Mutating a minibinder against a RidA family protein

The target is a RidA family protein: MTSDAVRRVQGTNPWEETLGSARAVAAGDRVLVAGTTAFRGDVLYGEGDPYEQTKVAFTSALEAIGEFGLGIGSVIRTRLHLAHARDVDAAGRAHKELFDAVRPVTTLLVVEGFVDSRVLVSVELEAFRGAVTS

The starting design is a 69-residue minibinder: NSWRAYALELADHYVRRIREYEAAGTEEGRRDAEAYRNSAANSVNIFGAIYGEEAKEEYLRELERRLSQ

The two are predicted to dock like this:
């Protein structure tokens, strides 16, 4: 990466306007992706299914780093926020299936909940251009 | 909520972005398009893990059809 410029992209999450935040930010070699759920527009994929919600949410977050030319091999950190402790095994399985070959540092927390009660999982990720690409 | 709707939306997303990168007409745009084609290919495996082999095959067909235009 030869540019010092910070690039920001907006997404479709109405909370971006409410909070004054971006969908994703590229700063030098790093790309940071905001909290992401399994909503795509007004449609929630995987209602009642923390495994599906985890996979869909990470797929959307990976789309965001793809906007900056990076793929899953560049991911160095993931975070998972779960509405319920009972969902840890399902979300963990989904994460392992996606990232076992990549091995990002990972934080998994159980939180009080989300604004929309149907959301079981919200994820974040960070990518670094100097990491292994694929 | 149908995986078919999700598959179509994903295919539209990847193809639209790839075309936009290619349309820039720069070496950087061509590199980004190629990287995003690789991201699209990876998404097929993720889709199959979620919804099974039939869904994976249909998503792959939709993606390939759009990319070949």
């Amino acid at each position: 990466m030869t540019s010092d410029a910070v690039r920001r992209v907006q997404g479709t999450n109405p909370w971006e306007e409410t909070l004054g935040s971006a969908r994703a930010v590229a700063a030098g070699d790093r790309v940071l992706v905001a909290g992401t759920t399994a909503f795509r527009g007004d449609v929630l994929y995987g209602e009642g299914d923390p495994y599906e919600q985890t996979k869909v949410a990470f797929t959307s977050a990976l789309e965001a780093i793809g906007e900056f030319g990076l793929g899953i091999g560049s991911v160095i950190r993931t975070r998972l926020h779960l509405a319920h402790a009972r969902d840890v095994d399902a979300a963990g399985r989904a994460h392992k299936e996606l990232f076992d070959a990549v091995r990002p540092v990972t934080t998994l927390l159980v939180v009080e909940g989300f604004v929309d009660s149907r959301v079981l999982v919200s994820v974040e990720l960070e990518a670094f251009r100097g990491a292994v690409t694929s | 909520n149908s995986w078919r709707a999700y598959a179509l939306e994903l295919a539209d997303h990847y193809v639209r972005r790839i075309r936009e990168y290619e349309a820039a007409g720069t070496e950087e745009g061509r590199r980004d398009a190629e990287a995003y084609r690789n991201s699209a290919a990876n998404s097929v495996n993720i889709f199959g893990a979620i919804y099974g082999e039939e869904a994976k095959e249909e998503y792959l067909r939709e993606l390939e059809r759009r990319l070949s235009q």

All structures and binding changes here come from a computational model that predicts and judges interfaces, and none is measured.

1. We begin with R17S, which is predicted to bind worse than the starting design. R17, on the binder's first helix, lies against target E67 and forms a salt bridge with it. Serine has neither the reach nor the charge for that pairing, which may explain the loss, though the variant cannot be placed reliably on the target. The starting design remains the running best.

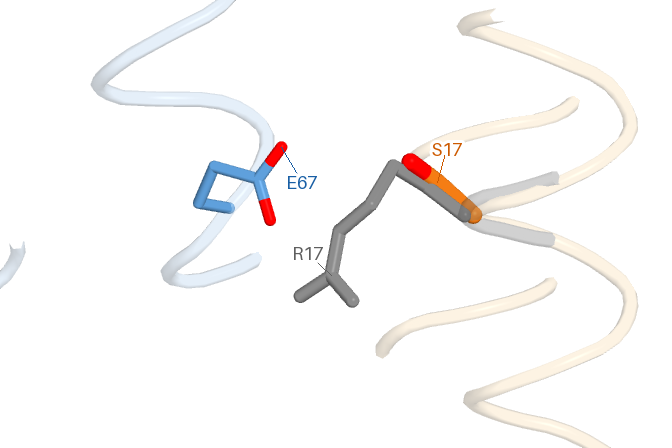
R17S is overlaid on the earlier pose, with the old side chain in gray, the new one in orange and target E67 in blue. Each close-up shows one of several predicted models, with close polar atoms joined by dashes; the text counts only contacts that most of the models share.

2. Next, E9D+I50M is computed to be favorable. On the first helix, the shorter aspartate keeps the salt bridge to target R40, now also packs against it, and adds a hydrogen bond to target Y45. On the second helix, I50 touches target E52 and K55, while the flexible methionine settles against K55. This trial cannot tell us which mutation matters, and both enter the running best.

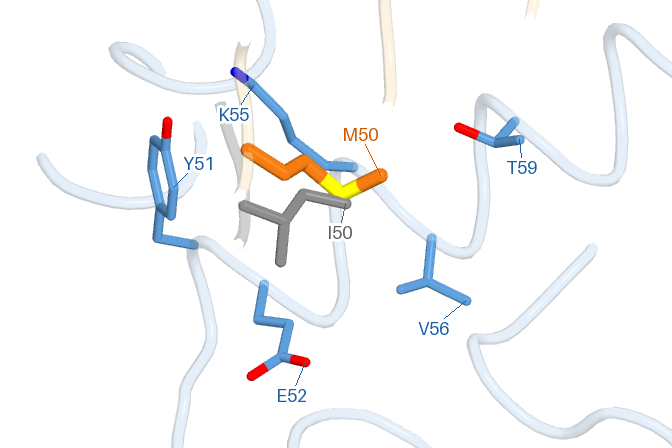
I50M is shown with target Y51, E52, K55, V56 and T59.

3. With H13R+I46T, the design is predicted to bind worse. H13, on the first helix, rests against target E63 and hydrogen-bonds to it. Arginine gives that up and brings a positive charge near target R40, while binder D9 loses its hydrogen bond to target Y45. On the second helix, threonine still meets target L98, but is smaller and more polar than isoleucine. Repulsion or poorer hydrophobic packing could be responsible, and we keep neither mutation.

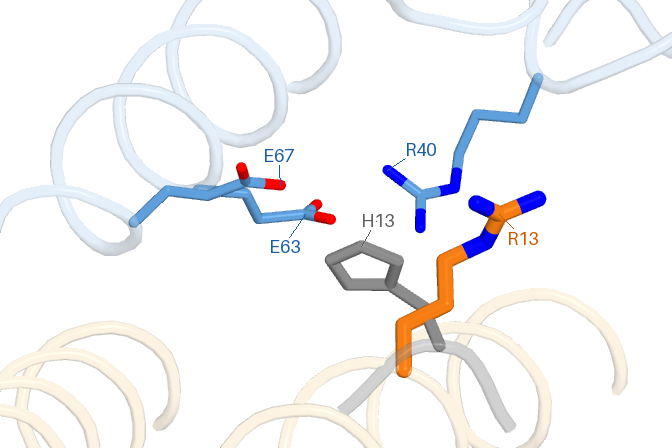
H13R appears with target R40, E63 and E67.

4. H13N alone is computed to be unfavorable. Asparagine only grazes target R40 and E63, so the histidine's hydrogen bond and packing are gone, and binder D9 again loses its bond to target Y45. Since asparagine is neutral, the likely lesson is that histidine's fit against E63 has value apart from any charge repulsion. H13 stays.

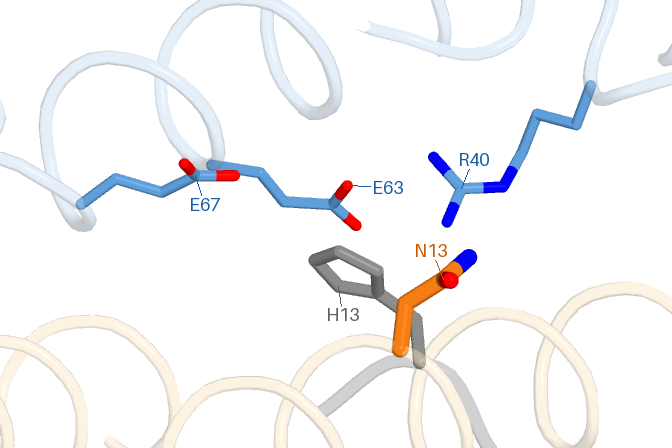
H13N is drawn beside target R40, E63 and E67.

5. Now we try D9Y+I46L, and it is predicted to bind far worse. Tyrosine replaces the small carboxylate that engages target R40 and Y45 with a bulky neutral ring, while leucine shifts the branching of the side chain that meets target L98. The lost salt bridge is a plausible cause, but no dependable pose emerges and the mutations are not separated. Both are dropped.

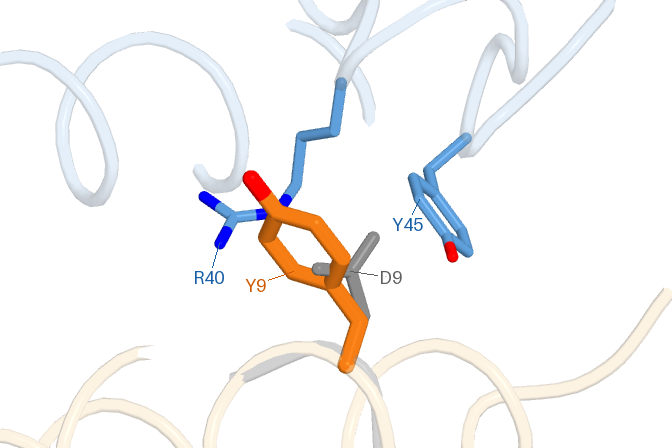
D9Y is superimposed on the earlier pose, near target R40 and Y45.

6. Y6W is computed to be strongly unfavorable. Y6, on the first helix, nestles among target R40, Y45 and V56. Tryptophan is also aromatic, but it is larger and lacks the hydroxyl, so it may not suit that space. The variant's placement is too uncertain to read new contacts, and we retain tyrosine.

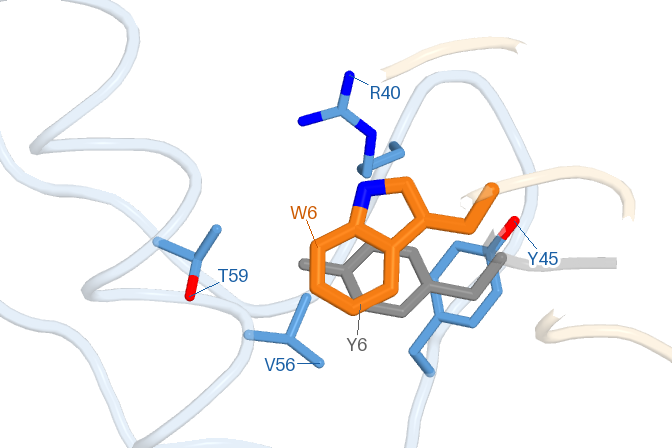
Y6W is shown among target R40, Y45, V56 and T59.

7. N42L gives a design predicted to bind far better. Asparagine at this second-helix position makes no lasting contact, whereas leucine packs against target L62. Covering a hydrophobic side chain with another probably drives the gain. Polar contacts shift too: binder Y14 gains a hydrogen bond to target E63, while binder R17 and Y21 lose their salt bridge and hydrogen bond to target E67. L42 joins D9 and M50 in the running best.

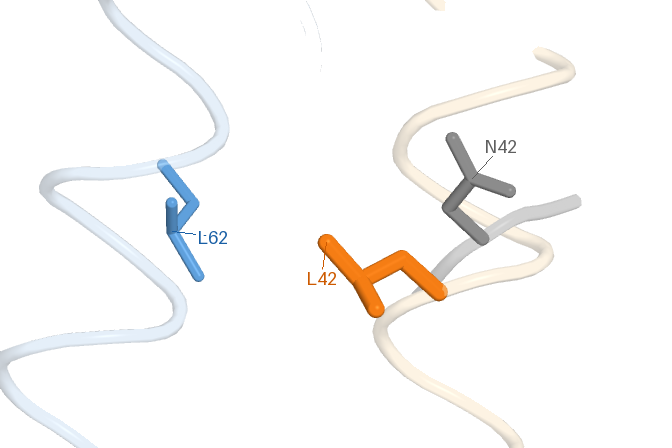
N42L is drawn with target L62.

8. For L10Q+H13N, the computed effect is strongly unfavorable. On the first helix, L10 only brushes target R40, while H13 hydrogen-bonds to target E63. The variant has no trustworthy pose. We have seen H13N count against an earlier design, and polar glutamine may also disturb packing around position 10, but its share is unknown. Neither is kept.

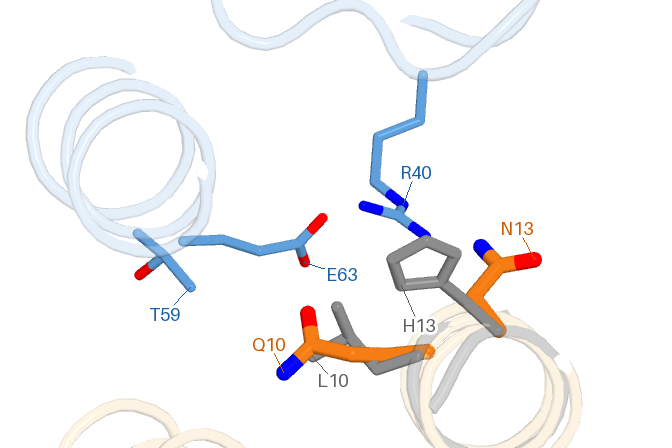
L10Q+H13N is overlaid on the earlier pose, with target R40, T59 and E63.

9. N1M+A49Y is predicted to bind far worse. Beforehand, the binder's terminal N1 has no stable partner, and A49, on the second helix, lightly touches target Y51 and K55. The variant docks differently: M1 packs against target D42 with a backbone hydrogen bond, and Y49 meets target W15, T18 and L19. Perhaps the large ring does not fit the original arrangement. Despite their new contacts, both mutations are discarded.

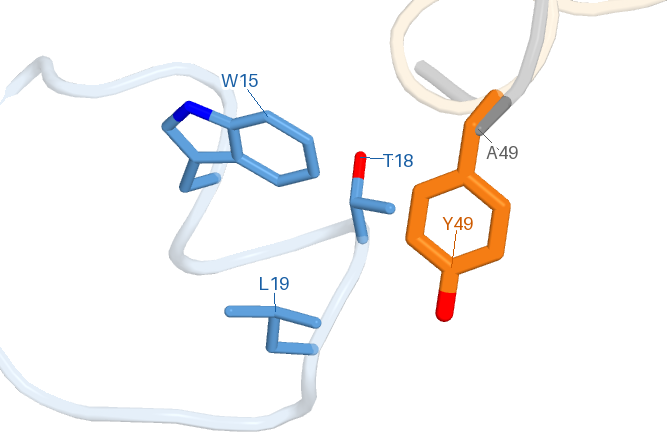
A49Y appears with target W15, T18 and L19, with the old binder superimposed on the new pose.

10. The pair Y14T+M50L is computed to be highly unfavorable. Y14, on the first helix, packs against target E63 and hydrogen-bonds to it, and binder M50 lies along target E52, K55 and V56. Threonine probably cannot span the same gap, and branched leucine is less adaptable than methionine. Without a reliable pose, both explanations stay tentative. The running best is unchanged.

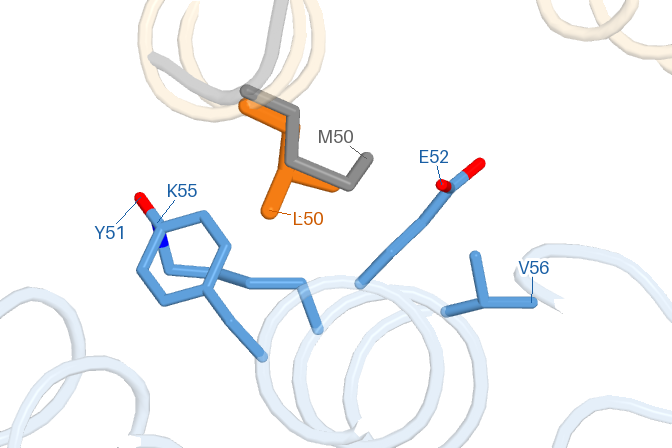
M50L is placed on the earlier pose, beside target Y51, E52, K55 and V56.

11. With N1Y, the binder is predicted to bind far worse. The original asparagine, in the loop at the start of the chain, has no consistent target contact, and the tyrosine variant cannot be docked with confidence. The contacts do not explain this result. We keep N1.

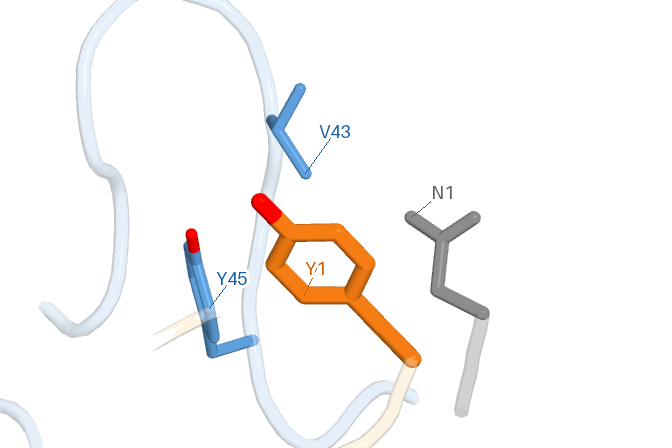
N1Y is shown with target V43 and Y45.

12. On the first helix, A5L+Y6F is computed to be strongly unfavorable. Position 5 only skims target Y45 with either side chain. Phenylalanine keeps tyrosine's packing against target R40, Y45 and V56 and adds T59. Elsewhere, binder Y14 loses its hydrogen bond to target E63, while polar contacts to target E67 return. The missing hydroxyl or the bulkier leucine may shift how the helix sits, but we cannot say which. Both are left behind.

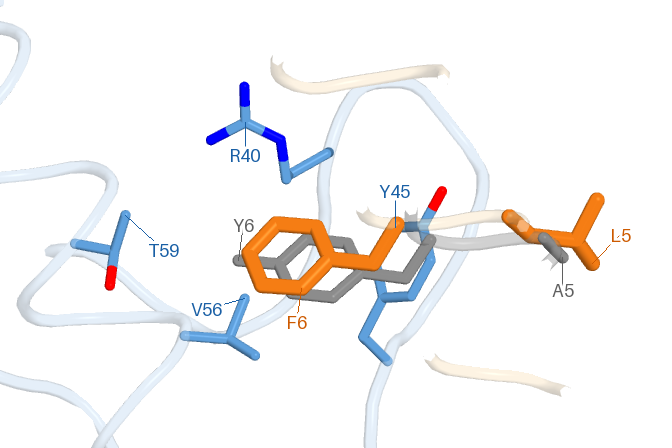
A5L+Y6F is drawn with target R40, Y45, V56 and T59.

13. On the second helix, V44L+A49N is predicted to bind better. Position 44 has no persistent target contact before or after, and asparagine at 49, like alanine, only grazes target Y51 and K55. The contacts offer no explanation. Leucine generally suits a helix better than valine, so an effect within the binder is possible. Both mutations pass into the running best.

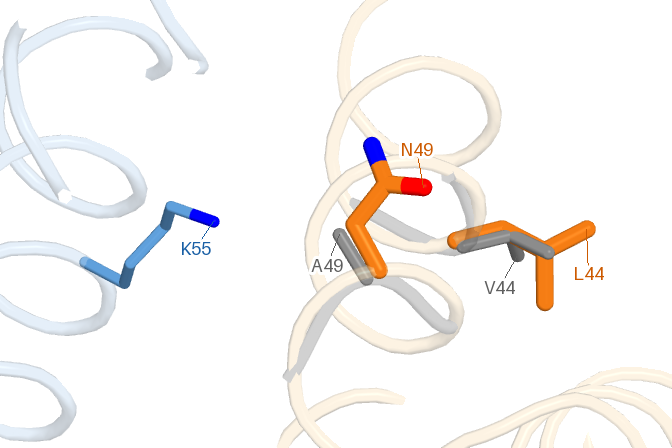
V44L+A49N is shown with target K55.

14. L42V is computed to be unfavorable. Where leucine reaches target L62, the shorter valine meets target I72 instead, and binder D9 loses its packing against target Y45. Taken with the original asparagine, this suggests that position 42 needs leucine's reach as well as its hydrophobic character. L42 stays.

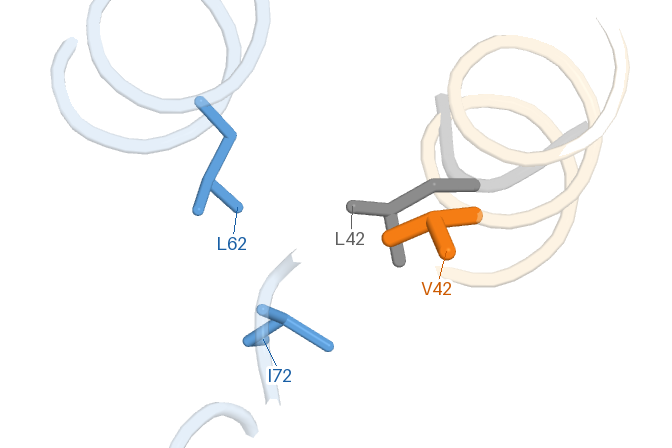
L42V appears with target L62 and I72.

15. Y6W, now made on the updated running best, is predicted to bind far worse. This time we can read the contacts: tryptophan retains target Y45 and V56 and reaches T59, but loses tyrosine's packing against target R40. The larger ring seems to sit differently. Because the F6 variant keeps R40 and also fares poorly, that contact alone is probably no guarantee. We keep Y6.

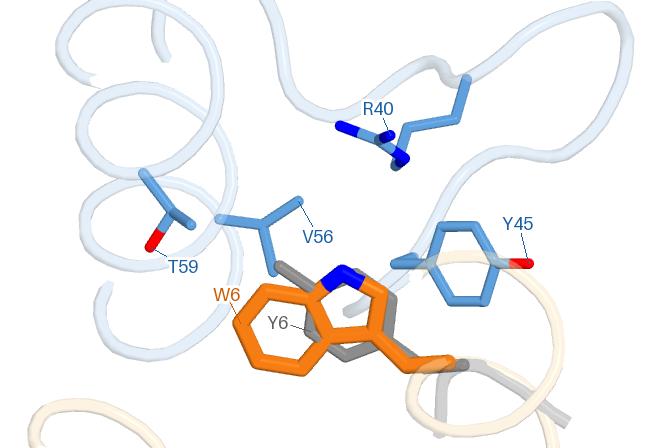
Y6W is drawn alongside target R40, Y45, V56 and T59.

16. The reversion D9E is predicted to bind about as well as the running best. Glutamate preserves the salt bridge and packing with target R40 but gives up the hydrogen bond and packing with target Y45. The negative charge therefore seems to matter more than chain length. This hints that I50M supplies the gain in trial 2, although the surrounding sequence now differs. D9 is retained.

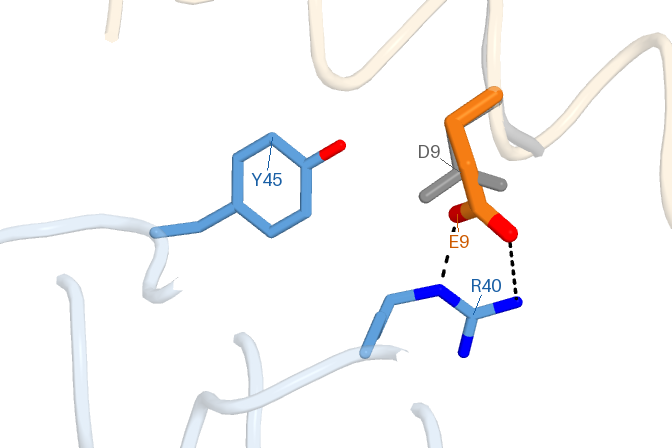
D9E is shown with target R40 and Y45.

17. N1V+Y51I is computed to be strongly unfavorable. The binder's Y51, on the second helix, packs against target E52 and hydrogen-bonds to it, whereas isoleucine, shorter and without a hydroxyl, holds no steady contact. The previously unengaged position 1 now meets target V43 and Y45, and binder W3 gains packing, while binder D9 loses its hydrogen bond to target Y45. Losing the E52 contact is a plausible cause, but N1V may contribute. Neither is carried forward.

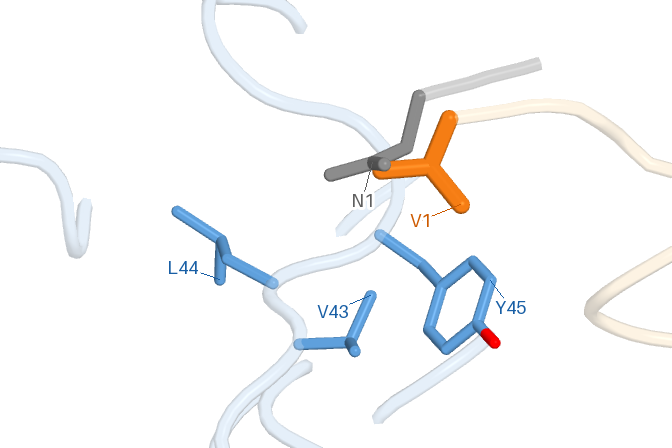
N1V appears with target V43, L44 and Y45.

The best design overall comes from trial 13, carries E9D+N42L+V44L+A49N+I50M, and is predicted to bind far better than the start, with a confidently modelled interface: NSWRAYALDLADHYVRRIREYEAAGTEEGRRDAEAYRNSAALSLNIFGNMYGEEAKEEYLRELERRLSQ

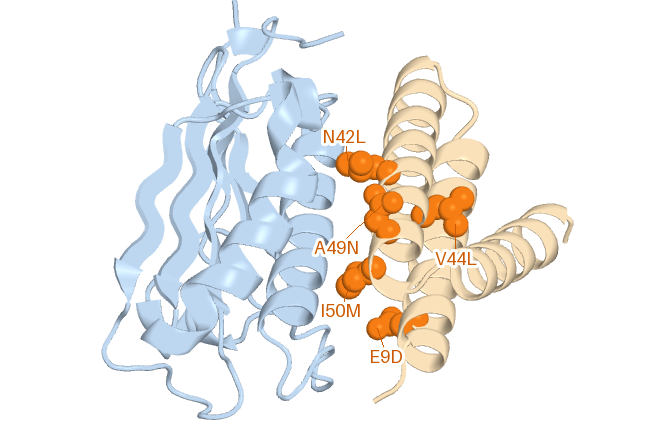
The whole final complex has the target in pale blue, the binder in pale orange and the side chains that differ from the start as orange spheres.

So what does this target want? On the binder's first helix, the predictions favor tyrosine at 6 against target R40, Y45 and V56, an acidic side chain of either length at 9 to pair with target R40, and H13 and Y14 hydrogen-bonding to target E63. On the second helix, they favor leucine at 42 against target L62, the clearest gain from a single mutation. The best design also sets hydrophobic I46 against target K55 and L98, flexible M50 along target Y51, E52 and K55, and its own Y51 in a hydrogen bond with target E52, though these positions are only varied in paired mutations.

The predictions argue against tryptophan at 6, asparagine at 13, and valine or asparagine at 42. Less directly, they discourage losing the acid at 9, placing a positive charge near target R40, and putting a hydrophobic residue at 1 or a large ring at 49.